Substitutions in a minibinder against a louse TACO1/YebC-like protein

Target sequence: MRSSLPKTVKNHEKPNAEIIQIRGPGNSITQFDRKGYVLTKKISDFEKASRKAIYQMRQLQCEGVVPLKKTKQFKFICSPGRIFVTALKLSLMNYEIESSGVEYYPKYVVGLKKKDQVTCEKFLRVMRQLPNIISINDNIQRDLT

Starting binder sequence: MARRDDDDDDDEEIRIVFTHPKSGLTVYVRARFTKKTLRLILRVMRRFFPDAFIAILRRRRRR

Modelled complex:
Amino acid sequence: MRSSLPKTVKNHEKPNAEIIQIRGPGNSITQFDRKGYVLTKKISDFEKASRKAIYQMRQLQCEGVVPLKKTKQFKFICSPGRIFVTALKLSLMNYEIESSGVEYYPKYVVGLKKKDQVTCEKFLRVMRQLPNIISINDNIQRDLT
Amino acid sequence: MARRDDDDDDDEEIRIVFTHPKSGLTVYVRARFTKKTLRLILRVMRRFFPDAFIAILRRRRRR
Repeated sequence: MRSSLPKTVKNHEKPNAEIIQIRGPGNSITQFDRKGYVLTKKISDFEKASRKAIYQMRQLQCEGVVPLKKTKQFKFICSPGRIFVTALKLSLMNYEIESSGVEYYPKYVVGLKKKDQVTCEKFLRVMRQLPNIISINDNIQRDLT
Repeated sequence: MARRDDDDDDDEEIRIVFTHPKSGLTVYVRARFTKKTLRLILRVMRRFFPDAFIAILRRRRRR
């Protein structure tokens, strides 16, 4: 039932979305996927927990699990409709949950030259300071090692 | 609440996605819509990436 672009979104489908402007090759809106996530709190034996987390991701029919090495957390990725049940089941598996919600994940990432990455980080910093910003997501690959 | 001008401002979500054609850099911004907010976002985008492709999706929210 949801009308898709590039058809006229405003026509007969009664969508709750309206396209104001599209410019460029293809539809850049479709370059991100809407996913659910459940983020654990810090894991005490993180380095040994990765295999177990992968197995549990499969048991939960999650789309993936992302280890966050800096904070020693796991982020389980699921469909948006399964956020609540995923968080509940992870709690029953003795994870402590820090947060859950929806994020937009790029379908493809890009590597930027150092100068371009510096410019982009300045841009993102300025954008985050604007009023009324809910979220900003990008497709920059920042960890090449 | 007093009726808002349907011609000017809505208290609804807007999504702006831009792509820099040479690098493939893509940024997806979600914001609460006002005309001022949209102008500020586009102004920043054009200042940093004048050649970027921009797609704007406005979603009507019930207040």

The target is a TACO1/YebC-like second and third domain-containing protein from Anoplura, possibly a single domain of it. The site comprises an exposed strand edge from N132 to N139, a helix presenting C120, F123, L124, V126 and M127, and loops near the N terminus. The 63-residue binder pairs its second strand with that edge, rests its second helix on the target helix, and runs its third helix along the loops.

All structures are predictions, and changes in binding are judged by a model's score for the interface, not by experiment. Each trial applies binder substitutions to the working design, the best so far, which is initially the starting sequence.

Trial 1 combines G24L, R30L, R47V and R59S, and the score is essentially unchanged. On the pairing strand, L30 gives up the arginine's contact with target Y104 but keeps its backbone hydrogen bonds to target I134 and S135. L24 likewise keeps its bond to target N139. Preserved pairing may explain the tolerance.

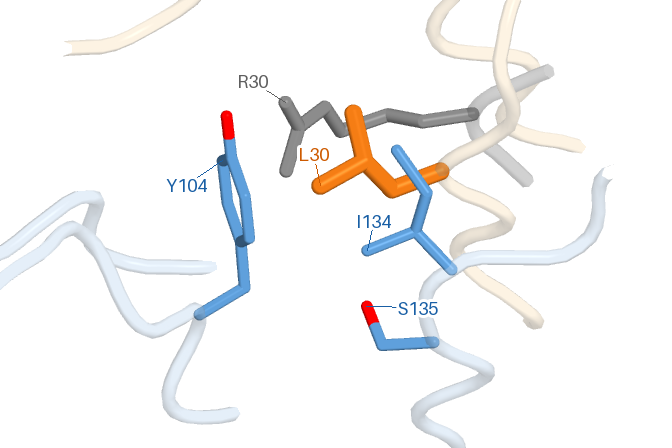
R30L with target Y104, I134 and S135; in close-ups the old side chain is gray, the new one orange and the target blue. Here and below, any dashes link polar atoms that lie close in one sampled model; the text goes by what most predictions agree on, which may be fewer bonds.

Trial 2, with S23A, V27A, F48V and L57F, is far inferior by the score. A27 loses the valine's packing against target F123 and L124, and V48 retains target F123 but no longer reaches K122 or V126. F57 trades target I19 for I29. Shrinking two side chains on the same hydrophobic surface is a plausible cause, though neither change is isolated.

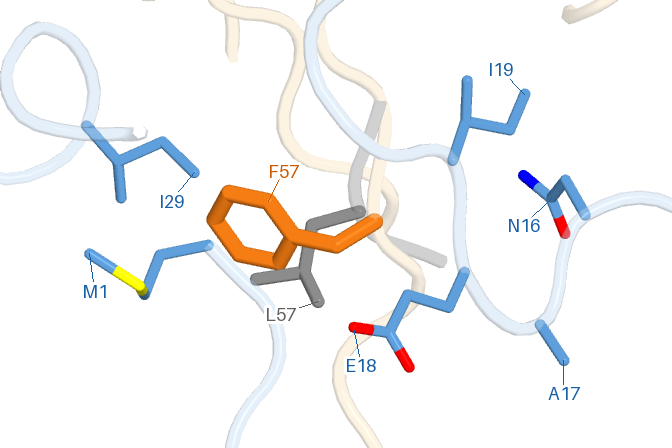
L57F with nearby target residues, including I19 and I29.

The calculation disfavors trial 3, which introduces T26Y, A31S, R32T and R60N. Y26 keeps the backbone pairing and adds packing, but loses the threonine's hydrogen bond to target Q31. N60 loses a backbone bond to target N16 and a salt bridge to target E18, while S31 puts a hydroxyl against nonpolar target I133. Any of these may contribute.

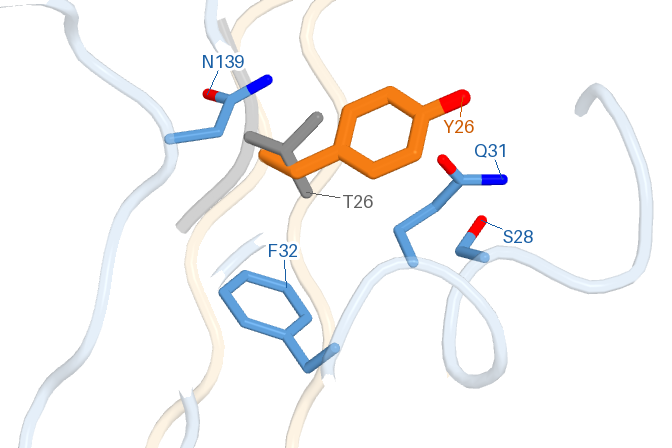
T26Y with target S28, Q31, F32 and N139.

Trial 4 makes V27W alone and scores about level with the working design. The indole keeps target F123, gives up L124, and reaches C120, I136, D138 and I140, while binder L25 loses target C120. There is evidently room for a large ring, but it may partly displace existing packing.

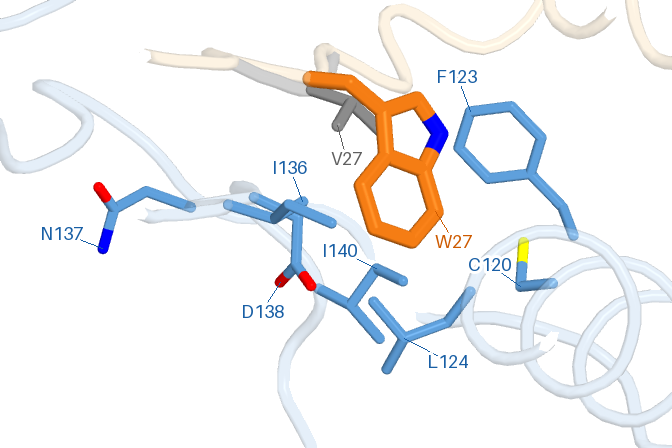
V27W with target residues including C120, F123, I136 and I140.

In trial 5, I14V, L25V, A52I and A55L leave the score much the same. V25 touches target L112, C120 and I140, just as leucine does. The binder shifts, L55 lacks the alanine's contact with target I29, and binder I54 loses its backbone bond to target R23. These loop contacts appear dispensable here.

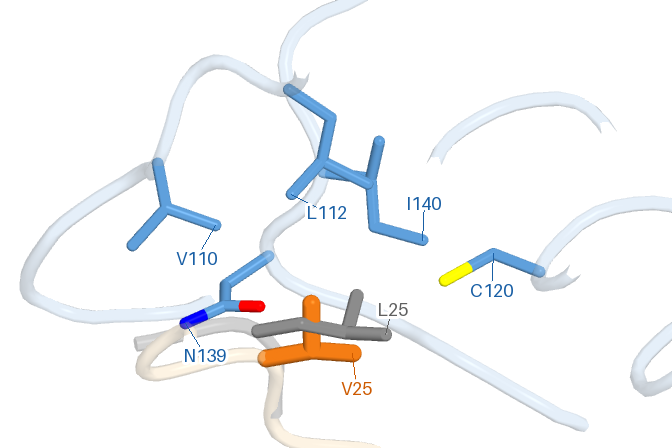
L25V with target V110, L112, C120, N139 and I140.

R59Y, in trial 6, is neither favored nor disfavored. The arginine only grazes target N16 and A17, whereas the tyrosine rests against A17. Elsewhere, binder V27 loses its contact with target F123, without an evident net cost.

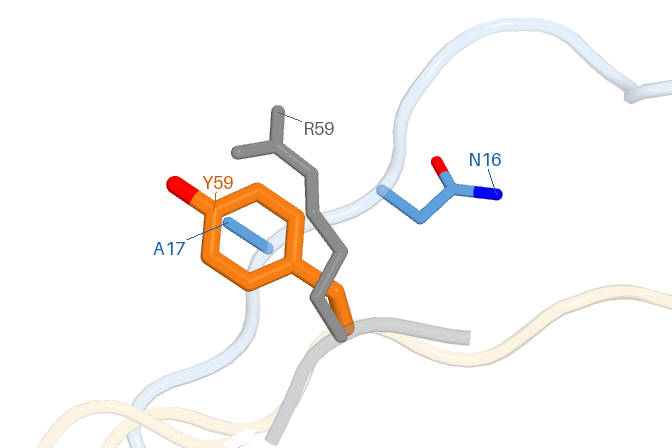
R59Y with target N16 and A17.

Trial 7 places R59M at the same position and also ties with the working design. Methionine settles against target A17, as serine and tyrosine do, suggesting that this peripheral contact adds little whichever side chain supplies it.

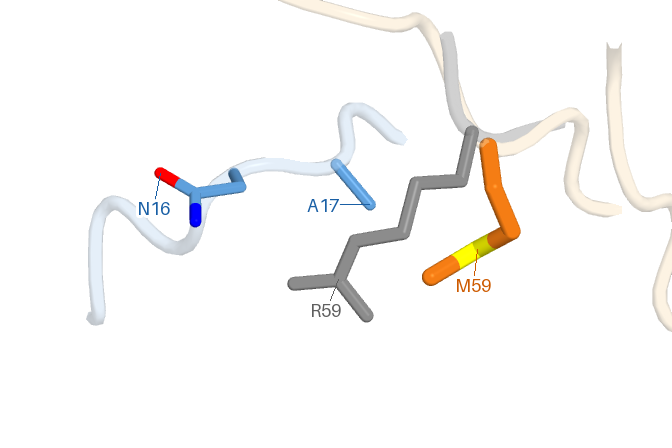
R59M with target N16 and A17.

Trial 8 joins R30A, F53M, I54M and R58H, with no appreciable effect on the score. A30 loses side-chain packing on target Y104 and I134 yet stays paired through its backbone, which appears to matter more here. M53 and M54 largely release the target loop from R23 to P25, and H58 moves its backbone bonding from target E18 to I20 and Q21.

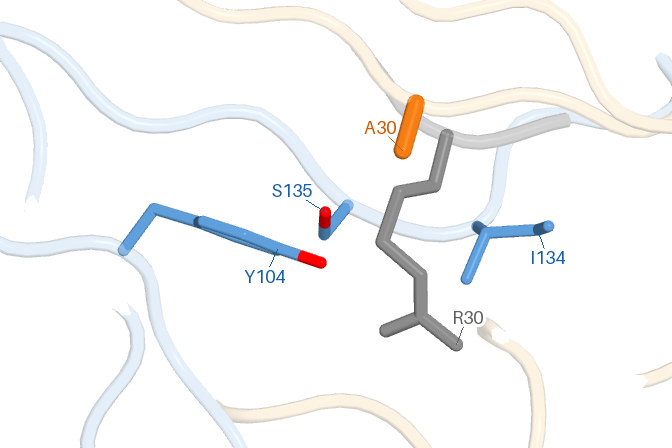
R30A with target Y104, I134 and S135.

The calculation is indifferent to T19V, S23A, I41M and A55L in trial 9. M41 keeps target M127 and exchanges I133 for L130, so a nonpolar side chain still covers this patch. L55 again lacks contact with target I29, and positions 19 and 23 hardly engage the target before or after. Tolerance of S23A makes it an unlikely explanation for trial 2.

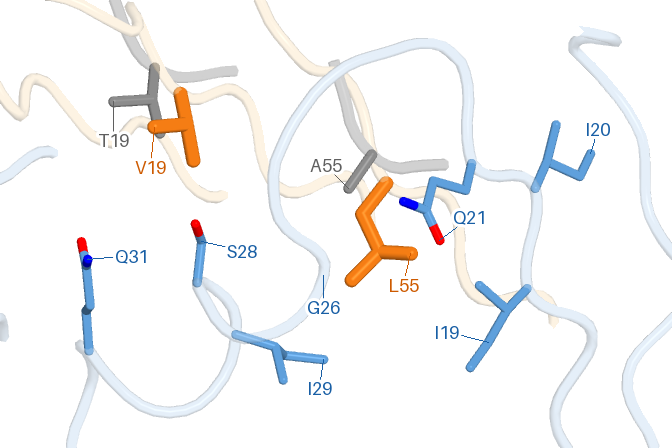
A55L and T19V with target residues including I20, G26, S28 and I29.

Trial 10, comprising Y28F, F48K, I56F and L57I, is comparable by the score. F28 preserves packing on target F32 and Y104 and pairing with target N137, so the hydroxyl seems unnecessary. F56 keeps the backbone bond to target I20 but not the packing, and I57 loosens from target I19. K48 retains only target F123, as V48 does, which suggests that losing this phenylalanine does not alone explain trial 2.

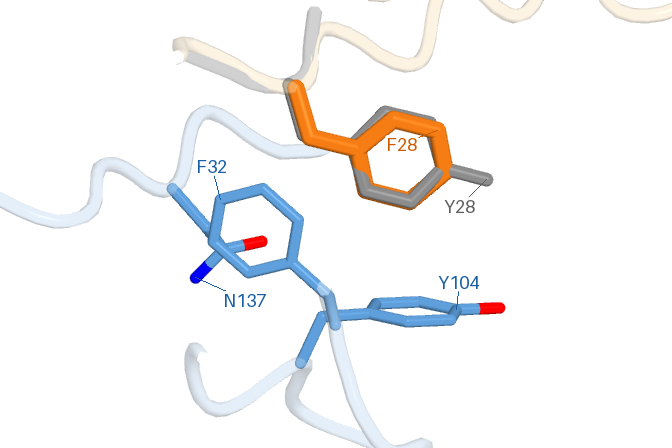
Y28F with target F32, Y104 and N137.

With L57K in trial 11, the score holds steady. The lysine leaves target I19 and lies against I20 and I29, presumably through its aliphatic stem. Position 57 thus does not seem to need a strictly hydrophobic residue.

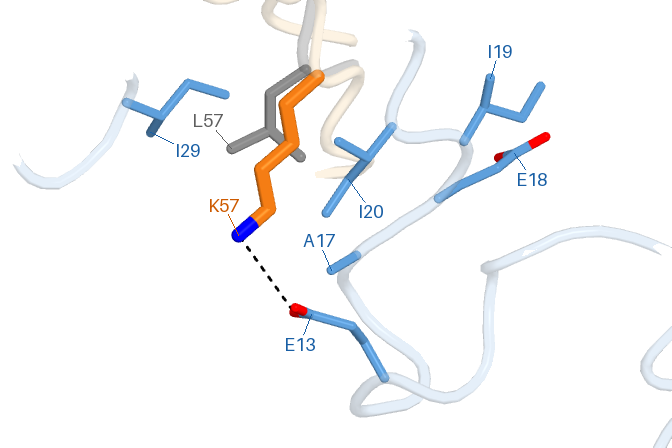
L57K with target residues including I19, I20 and I29.

Trial 12 introduces I56A, which is superior by the score and becomes the working design. I56 both packs and hydrogen-bonds with target I20, whereas A56 touches target I22 in a shifted pose. Binder Y28 gains target I29, and binder F53 releases target R23 and G24. A smaller side chain may let the binder and loop settle differently, although the contacts alone do not explain the gain.

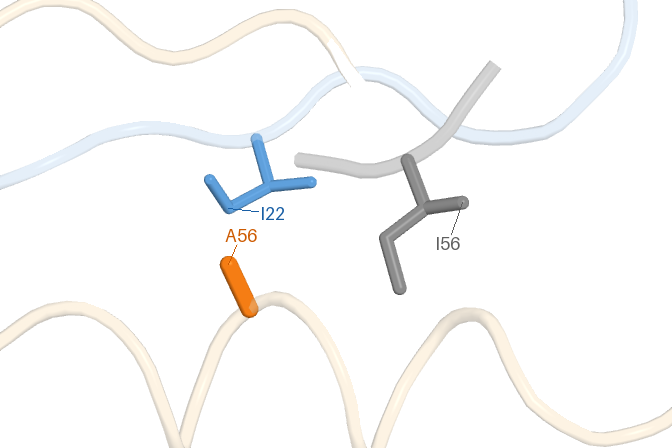
I56A with target I22, the old binder laid onto the new pose.

R62E, in trial 13, scores on a par with the new working design. The pose moves, but neither residue holds a stable contact with the target, consistent with a neutral charge reversal at the binder's tail.

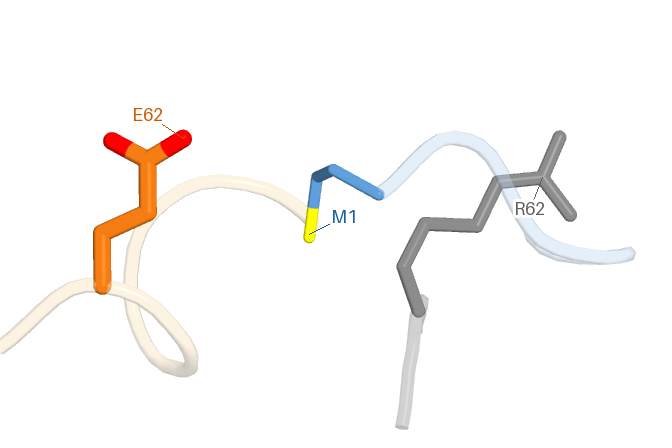
R62E with target M1, the old binder laid onto the new pose.

Trial 14 combines L25F, R32K, L40Q and R62E and is favored by the calculation, so all four are carried forward. L25 touches target L112 and I140; with another shift in pose, F25 lies against C120, F123, L124 and I140. K32 keeps its pairing with target N132 and adds packing on I134, while Q40 preserves contact with target L130 and P131. Binder F49 also gains target C120. Fuller coverage of the hydrophobic helix face by F25 is a likely contributor, but it is not isolated. R62E, neutral alone, probably adds little.

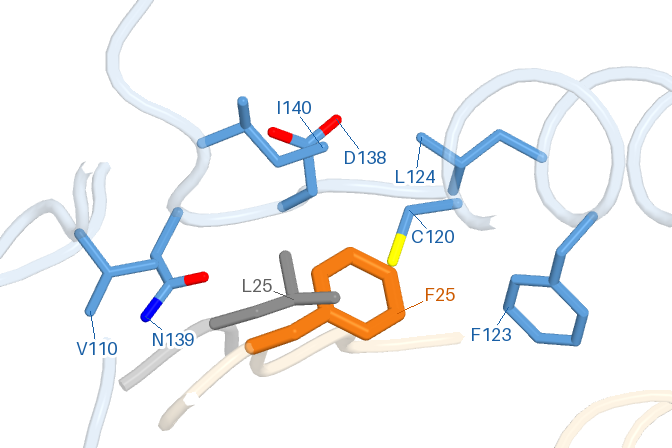
L25F with target residues including C120, F123, L124 and I140, the old binder laid onto the new pose.

Trial 15 applies D10E, R15H, A31D and R61L, and the result is inferior by the score. In the working design, binder R15 hydrogen-bonds to the backbone of target G24 and packs on G26; H15 instead makes a backbone bond to target I22. D31 loses the alanine's packing on target I133, where a carboxylate is a poor chemical match. Positions 10 and 61 make no lasting contact, so the other two are likelier causes.

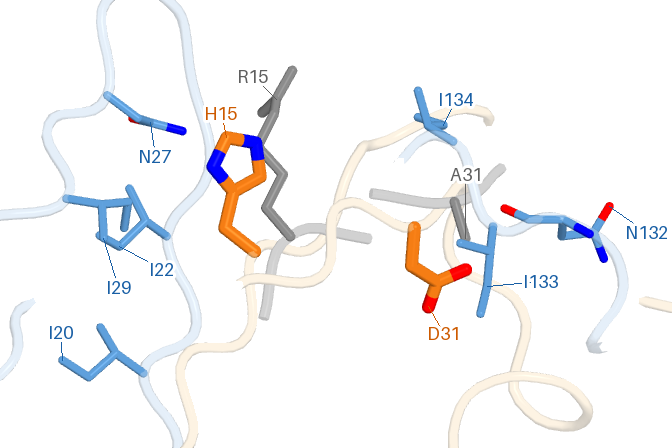
R15H and A31D with target residues including I22, N132, I133 and I134.

R46Q makes no real difference to the score in trial 16. Neither side chain at this position on the second helix engages the target consistently, so the charge appears expendable.

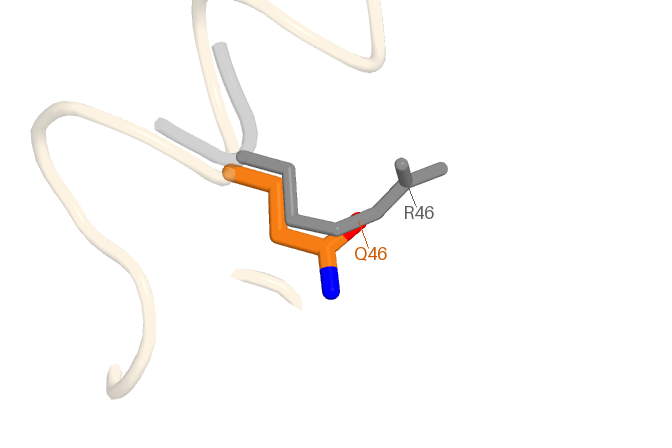
R46Q, with no target residue close enough to be drawn.

In trial 17, E13D, R15Y, F33L and L42Q are together disfavored. Y15 packs on target I22 in place of the arginine's contacts with G24 and G26. The shorter D13 scarcely reaches target I134, L33 loses the phenylalanine's contact with target R23, and Q42 only brushes the target. The pose shifts, and binder V27 leaves target F123. Loss of R15 is shared with trial 15, which implicates it without establishing the cause.

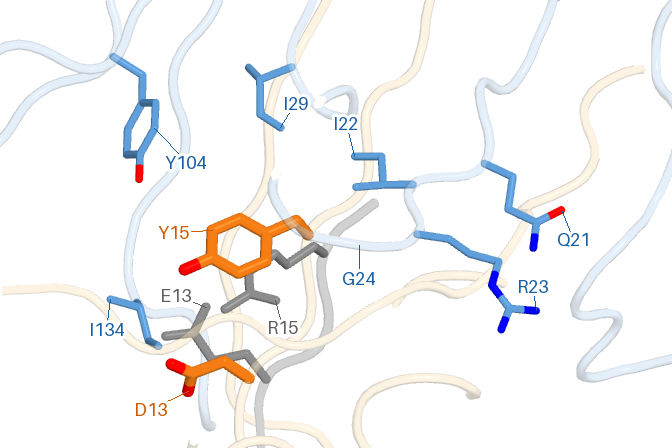
R15Y and E13D with target residues including I22, G24 and I134.

The best design overall is that of trial 14, carrying L25F, R32K, L40Q, I56A and R62E. It is superior to the start by the score, and its interface is predicted with confidence.

Final binder sequence: MARRDDDDDDDEEIRIVFTHPKSGFTVYVRAKFTKKTLRQILRVMRRFFPDAFIAALRRRRER

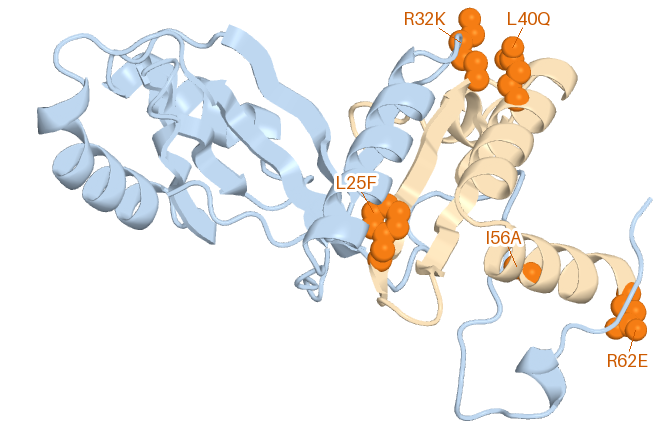
The final complex, with the target pale blue, the binder pale orange and side chains that differ from the start as orange spheres.

The predictions favor a binder that pairs with the target's strand edge through the backbone of positions 26, 28, 30 and 32 and covers the adjacent hydrophobic surface. That cover comes from binder F25, V27, V29, I41, V44, M45, F48 and F49, centered on target F123 and M127. The best design has an aromatic ring at 25, and position 27 accepts valine or tryptophan. Either tyrosine or phenylalanine at 28 suits target F32 and Y104, while 30 tolerates smaller side chains.

Beside the target loops, the calculation favors alanine over isoleucine at 56, the only gain traced to a single substitution. Positions 46, 57, 59 and 62 are permissive. The changes to avoid are inferred from combined substitutions and are less certain: shrinking 27 and 48 together, placing a polar or charged residue at 31 against target I133, and replacing the arginine at 15 that bonds to the backbone of target G24.